# Redesigning a nanobody against a bacterial four helix bundle protein

The target was a four helix bundle protein from bacteria: MKESLVYEKSFKFAMRIVNLYKYLCKQKNEYILSKQVLRSGTSIGANVKEALQSQSKKDFLSKINISLKEASEINYWLKLLVATNYIDNNISKDILNECNELNKILTSIVKTTKQNLNKVEN

The starting nanobody, numbered sequentially along its chain, was: QVQLVESGGGLVQPGGSLRLSCAASGFLFILHEMTWVRQAPGKGPEWIAVIYLDGSTDRTDSTKGRFTISRDNAKNTLYLQMTSLKPEDTALYYCAKNNILTGEIDYRGPGTQVTVSS

Backbone model:
């Protein structure tokens, strides 16, 4: 259930990131940082998708941890775009909050998965 | 600052058509789902239609498919195409910005009046 929710939310986030990429390219003529934003922002959902198809809890945990790393990276790129005046702080705030929600869900999934591994469950 | 400015309302005969426009500024329009809402005199607000990031839409059954929401991301403009207008469609029509996180409306414009009468 949480895994299905985070996939849905990460895909919607990815669509929003694609639109931000288009804006940066078309309205700001920014083509370098925007590619970093695109890669990191869409990789969250891509790694969630891979995790859902994993064969072991260890592999699942590995893929979710990659999604968390990508969520931290997109946070950096968005803040850099604000600091360099490519986007306004108010505009980026809502995207950062969406990313923070994904981070919280992913962190909860990691905690649950680690607890289950420590029980040597199956 | 978020601004939404509607236009295109007016007096129209039953059976007529209007296209409402909403000029958006102060936020990255392309990043938001957008909504049309109307409010008839003495009534509560009524949700009409929403347009999603992928261009897909949902609309209220109460208008029987006569109203179509669309957007032009290059112009930061939201549209509502209204056809086969009825006196019951008389209302203040306003566009609204959906919150990224909750999906709920968090800003709306002042609206444009649509009056359908003989």
């Amino acid at each position: 259930m949480k895994e299905s929710l985070v996939y849905e939310k990460s895909f919607k986030f990815a669509m929003r990131i694609v639109n931000l990429y288009k804006y940066l390219c078309k309205q700001k003529n920014e083509y370098i940082l925007s590619k970093q934003v695109l890669r990191s922002g869409t990789s969250i959902g891509a790694n969630v998708k891979e995790a859902l198809q994993s064969q072991s809890k260890k592999d699942f945990l590995s893929k979710i941890n990659i999604s968390l790393k990508e969520a931290s990276e997109i946070n950096y790129w968005l803040k850099l775009l604000v600091a360099t005046n490519y986007i306004d702080n108010n505009i980026s705030k809502d995207i950062l909050n969406e990313c923070n929600e994904l981070n919280k869900i992913l962190t909860s999934i990691v905690k649950t998965t680690k607890q289950n591994l420590n029980k040597v469950e199956n | 600052q978020v601004q939404l400015v509607e236009s295109g309302g007016g007096l129209v005969q039953p059976g007529g058509s209007l296209r409402l426009s909403c000029a958006a500024s102060g936020f990255l329009f392309i990043l938001h789902e957008m909504t049309w809402v109307r409010q008839a005199p003495g009534k509560g607000p009524e949700w009409i239609a929403v347009i999603y990031l992928d261009g897909s839409t949902d609309r209220t059954d109460s208008t029987k498919g006569r109203f179509t929401i669309s957007r032009d991301n290059a112009k930061n403009t939201l549209y509502l195409q209204m056809t086969s207008l009825k006196p019951e469609d008389t209302a203040l029509y306003y566009c609204a910005k959906n919150n990224i996180l909750t999906g709920e409306i968090d800003y709306r414009g002042p609206g444009t009046q649509v009056t359908v009468s003989s």

All structures and binding outcomes described here were computed, and none was measured in an experiment.

## The CDR1 and CDR3 loops

Round 1 applied F27->W + I100->Q to the starting binder, and the predicted effect was negative. In CDR1, W27 only grazed target I91, as F27 had. In CDR3, I100 had rested against target R16, D94 and E98, whereas Q100 kept only R16. The salt bridge from binder E33 to target K12 also disappeared, a plausible cost at a position that had not itself been changed.

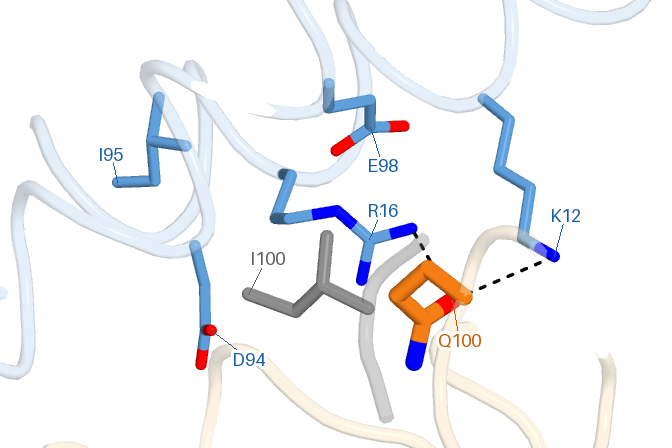
I100->Q is shown with target K12, R16, D94, I95 and E98, the old side chain in gray, the new in orange and target residues in blue. Throughout, dashed lines are the polar contacts of just the one model drawn; the text follows the consensus of the predictions, so the two can differ.

In round 2, H32->Y + E33->D greatly improved the modelled interface. H32 had scarcely reached target D94, but the longer Y32 lay against it and formed a hydrogen bond. D33 preserved the salt bridge to target K12, which also gained contact with binder L53 in CDR2. The tyrosine offered the most visible explanation, although the shorter acid may have contributed. Both replacements entered the running best.

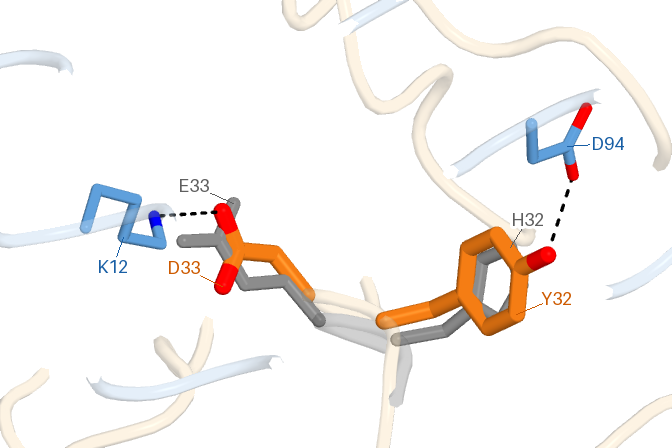
H32->Y + E33->D is shown with target K12 and D94.

Round 3, Y32->K + I100->H, was far inferior to the running best by the score. The binder could not be placed reliably, so its new contacts were unknown. Both original side chains had touched target D94, and disturbing them together may have removed too much support there.

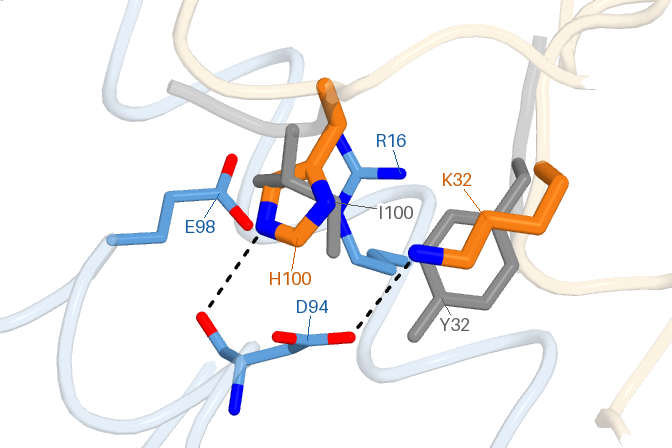
Y32->K + I100->H appears beside target R16, D94 and E98.

Round 4 introduced Y32->K + K97->R, which was predicted to destabilize the complex. K32 formed a salt bridge with target D94 in place of the tyrosine's hydrogen bond and packing, while binder position 97 in CDR3 had no persistent contact before or after. The result suggested that a complementary charge on a flexible chain did not make up for a well-seated ring, although R97 could have had an indirect cost.

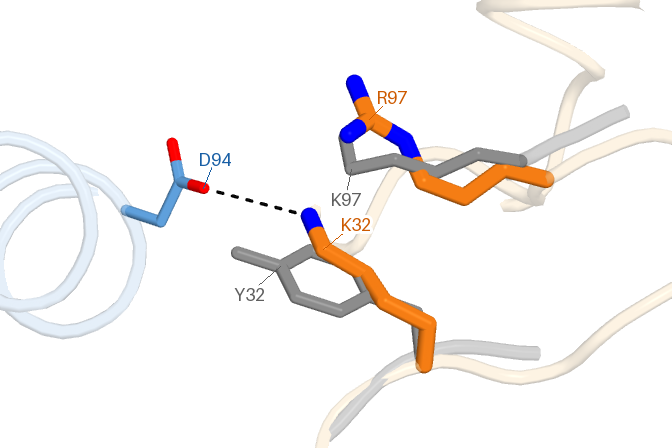
Y32->K + K97->R is drawn with target D94.

With I30->V + L31->D in round 5, the modelled interface deteriorated sharply, and no dependable pose emerged. In CDR1, I30 had lain against target N19, and L31 against R16, N19 and L20. Aspartate might seem a natural partner for target R16, but placing a charge beside the hydrophobic L20 probably meant shedding water at a high price. The smaller V30 may have added to the loss.

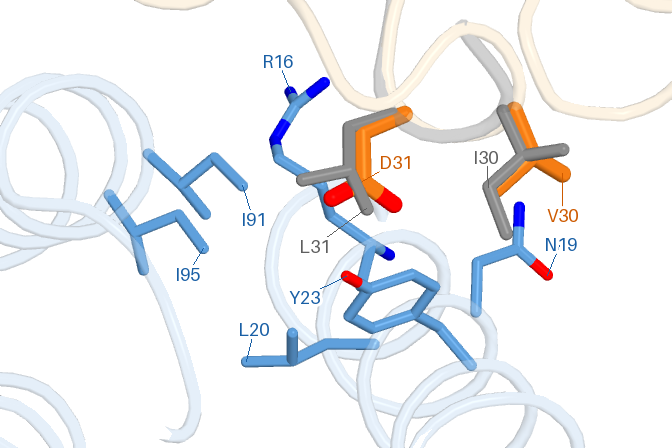
I30->V + L31->D is laid onto the earlier design's pose, with target R16, N19, L20, Y23, I91 and I95.

Round 6 made N99->S + I100->P in CDR3, and the predicted effect was positive. Position 99 had no lasting target contact in either form. P100 retained packing against target R16 and D94 but gave up E98. Binder K97 gained a salt bridge to target D94, although binder D106 also brought a like charge near that acid. Since proline restricts the backbone, a change in loop shape was a reasonable inference. The pair was carried forward.

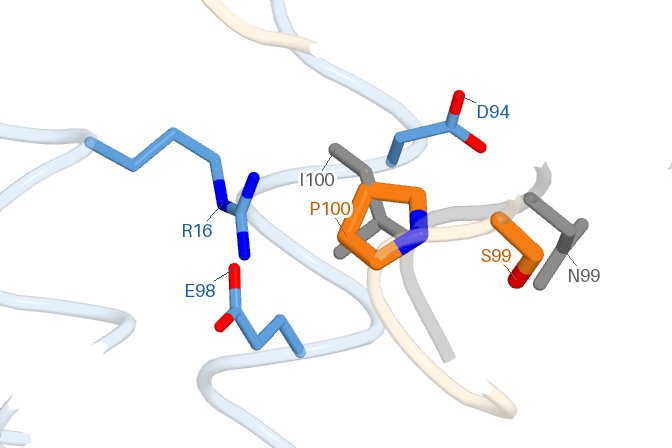
N99->S + I100->P is shown with target R16, D94 and E98.

In round 7, D33->Y + K97->N was predicted to destabilize the complex severely. Binder D33 had paired with target K12, and binder K97 with target D94. Neutral side chains could sustain neither salt bridge, which may explain why the variant had no well-defined placement.

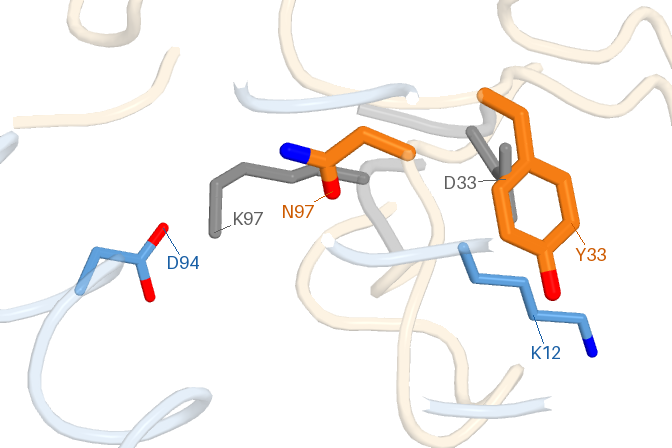
D33->Y + K97->N appears with target K12 and D94.

## The hydrophobic side chains of CDR1

Round 8 combined L31->H + L101->Q, with a strongly negative predicted effect. In the running best, L31 had contacted target R16, N19, L20 and I95, with a backbone hydrogen bond to R16. H31 made no persistent contact, and the binder adopted a different pose, in which CDR3 position 101 met target K57 instead of E101. The more polar histidine may have been unable to anchor CDR1 as leucine had, though either replacement could have driven the shift.

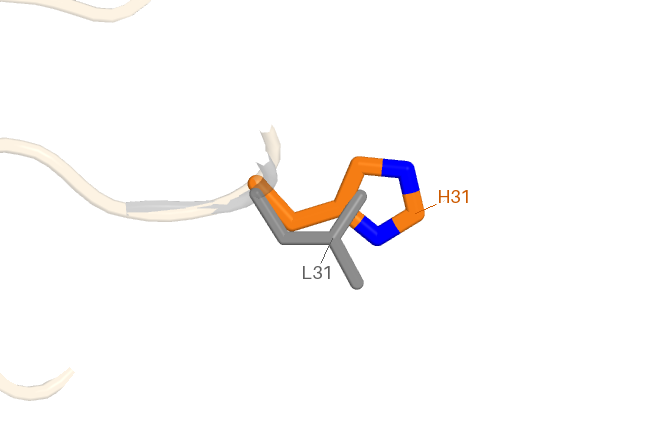
L31->H is shown with the old binder laid onto the new pose and no target residue near enough to draw.

The replacements of round 9, L31->P + P100->L, were far inferior by the score and left the binding geometry uncertain. Proline at position 31 removed the leucine's reach and could have distorted the backbone that had hydrogen-bonded to target R16. Meanwhile, L100 put a larger, more flexible residue where P100 had met target R16 and D94.

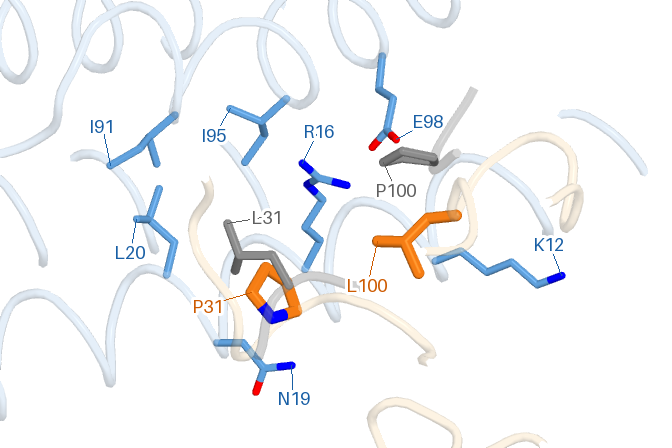
L31->P + P100->L is drawn among target K12, R16, N19, L20, I91, I95 and E98.

Round 10 tested L28->E + Y32->N, and the modelled interface deteriorated greatly, with no trustworthy pose. L28 had nestled against target Y23 and I91, a largely nonpolar surface ill suited to a carboxylate. Asparagine at position 32 could still form hydrogen bonds in principle, but lacked the length and ring with which tyrosine had engaged target D94. Either loss could have mattered.

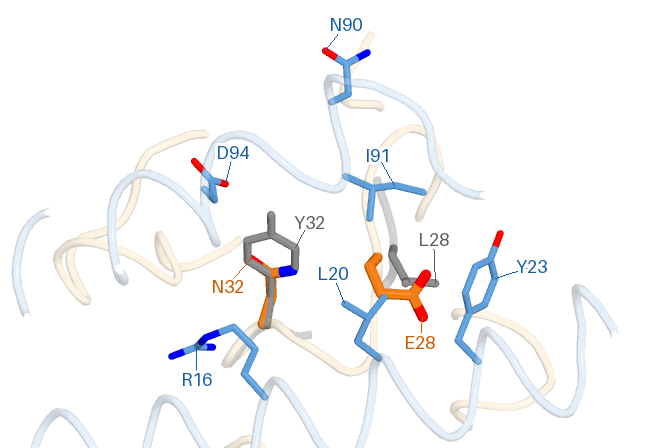
L28->E + Y32->N is laid onto the earlier design's pose, with target R16, L20, Y23, N90, I91 and D94.

## The target surface around K12 and D94

In round 11, G26->R + L53->H had a large negative predicted effect. R26 in CDR1 lost glycine's marginal contact with target N90. In CDR2, H53 kept the leucine's packing against target K12, M15 and R16 and added hydrogen bonds involving K12, R16 and N19. Binder D54 gained a salt bridge to target K12, but the bridges made by binder D33 and K97 both vanished. The new polar contacts apparently failed to repay the loss of the established ones.

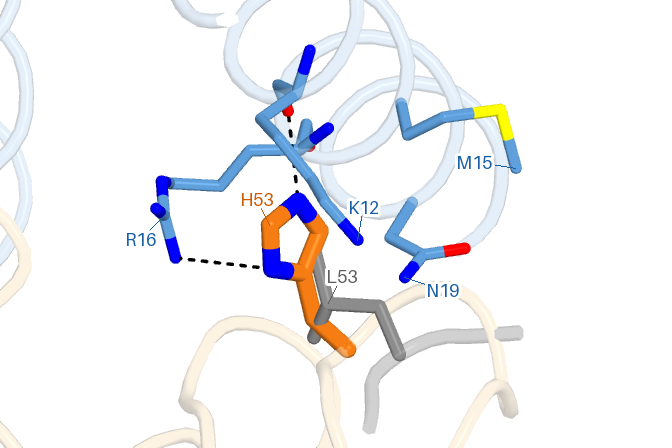
L53->H is shown with target K12, M15, R16 and N19.

Round 12, I30->L + D33->Y, was predicted to destabilize the complex substantially. L30 retained the contacts with target N19 and also reached Y23. Y33, however, merely brushed target K12 and R16, and binder L53 lost its packing against K12. Because position 30 had given up no contact, the missing salt bridge at position 33 was the likelier cause.

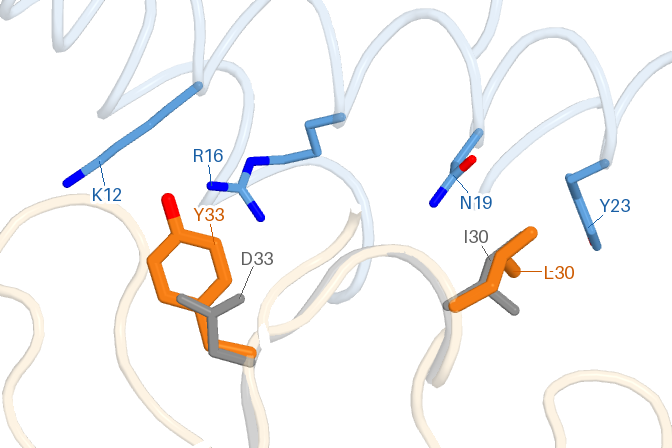
I30->L + D33->Y appears with target K12, R16, N19 and Y23.

Round 13 brought Y32->P + L101->V, and the variant was far inferior by the score. V101 touched target N97, E98 and E101, where leucine had touched only E101. P32, in contrast, lost both the hydrogen bond and the packing at target D94 and only skimmed R16, while binder L31 stopped packing against target N19. Broader contact in CDR3 seemingly could not offset a disturbed CDR1.

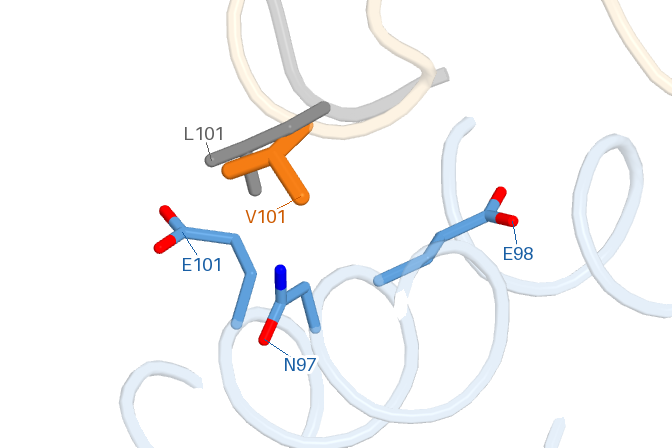
L101->V is drawn with target N97, E98 and E101.

After G26->L + D33->A in round 14, the modelled interface deteriorated severely. Neither new side chain held a target contact, so the light touch on target N90 and the salt bridge to K12 were gone. Binder L31 and L53 also lost target I95 and K12, respectively. Designs with small alanine and bulky tyrosine at position 33 had now both fared poorly, pointing to the lost charge, although neither replacement was tested alone.

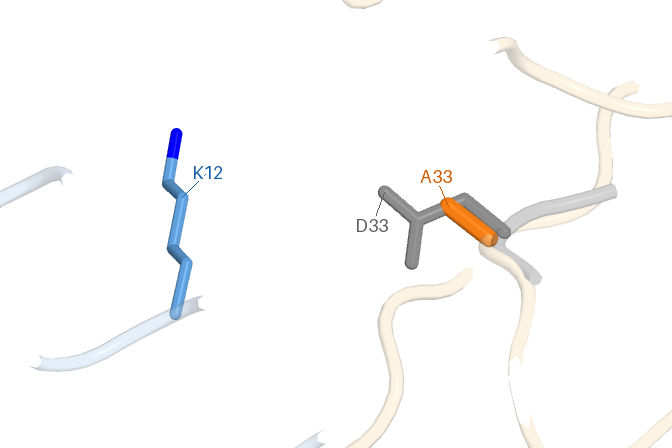
D33->A is shown beside target K12.

## The target surface around R16 and N19

Round 15 applied I30->M + L31->V, and the predicted effect was negative. M30 kept the contacts with target N19 and added Y23. V31 preserved the backbone hydrogen bond to target R16 and still met N19 and L20, but no longer packed against R16 or I95. Valine thus appeared to supply suitable hydrophobic character with too little reach.

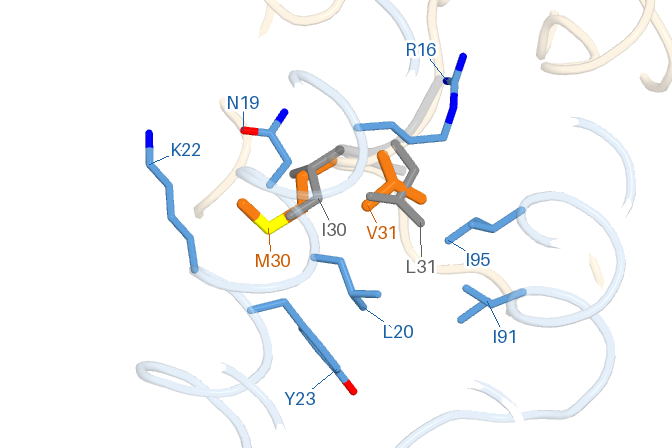
I30->M + L31->V appears among target R16, N19, L20, K22, Y23, I91 and I95.

In round 16, I30->V + T102->G was inferior to the running best by the score. V30, one carbon smaller than isoleucine, kept the backbone hydrogen bond to target N19 but lost its packing there, and binder L31 lost target I95. Position 102 had no stable target contact in either form. Thinner packing in CDR1, or a CDR3 loosened by glycine, could have accounted for the result.

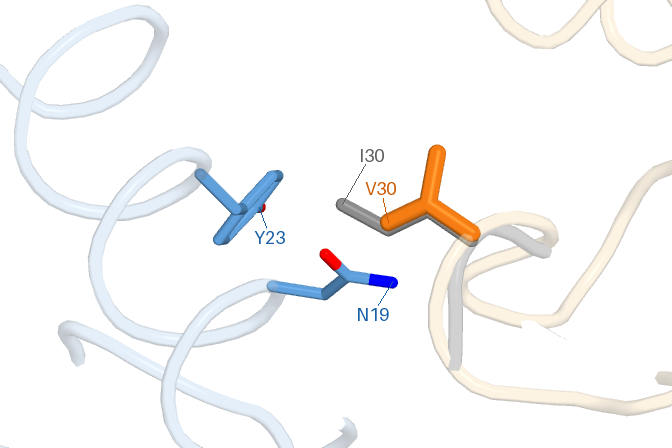
I30->V is drawn with target N19 and Y23.

Round 17 introduced F29->I + P100->A, which was predicted to stabilize the complex. Neither residue at CDR1 position 29 engaged the target steadily, and A100 kept target R16 while releasing D94. Binder L53 gained a backbone hydrogen bond to target N19, and binder D106 no longer sat close to target D94, although binder L31 lost target I95. The benefit may therefore have been indirect, through the new bond and reduced repulsion. Both replacements were kept.

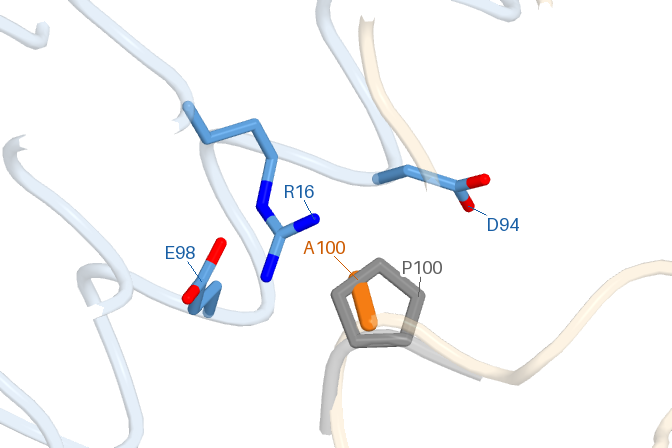
P100->A is shown with target R16, D94 and E98.

## The interface as a whole

The design from round 17 was the overall best, far superior to the start by the score, and its interface was predicted with confidence. It carried F29->I + H32->Y + E33->D + N99->S + I100->A, accumulated in rounds 2, 6 and 17.

Its sequence was: QVQLVESGGGLVQPGGSLRLSCAASGFLIILYDMTWVRQAPGKGPEWIAVIYLDGSTDRTDSTKGRFTISRDNAKNTLYLQMTSLKPEDTALYYCAKNSALTGEIDYRGPGTQVTVSS

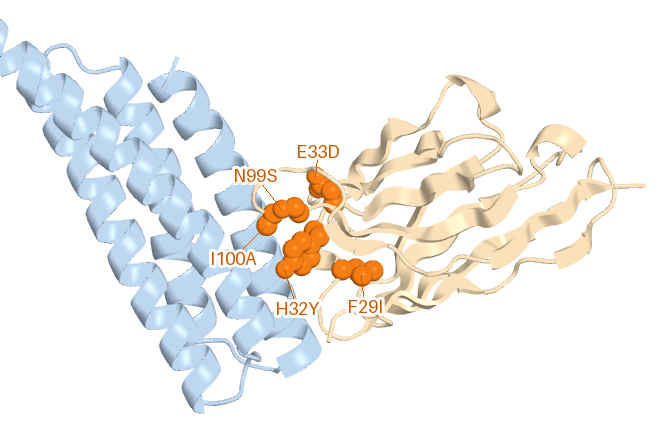
The whole final complex is shown with the target in pale blue, the binder in pale orange and side chains that differ from the start as orange spheres.

The predictions favored a binder whose CDR1 combined hydrophobic packing with specific polar contacts. Binder L28 covered target Y23 and I91, I30 lay against target N19, and L31 fitted among target R16, N19 and L20, with positions 30 and 31 also making backbone hydrogen bonds. Beside them, the preferred residues were a tyrosine at position 32, to pack against and hydrogen-bond with target D94, and an acid at position 33, to pair with target K12.

The other loops extended this surface. In CDR2, L53 lay along target K12, M15 and R16, and D54 touched target M15. In CDR3, the favored designs had a compact alanine or proline at position 100 against target R16, and L101 ended up against target E98 and E101.

Because replacements always came in pairs, these preferences for single positions remained inferences. The predictions disfavored designs that put a charge at position 28, made position 31 polar or shorter, placed proline at 31 or 32, removed the ring of Y32 or neutralized D33. Additional contacts elsewhere did not rescue a design that had given up the packing of L31, the grip of Y32 on target D94 or the salt bridge from position 33 to target K12.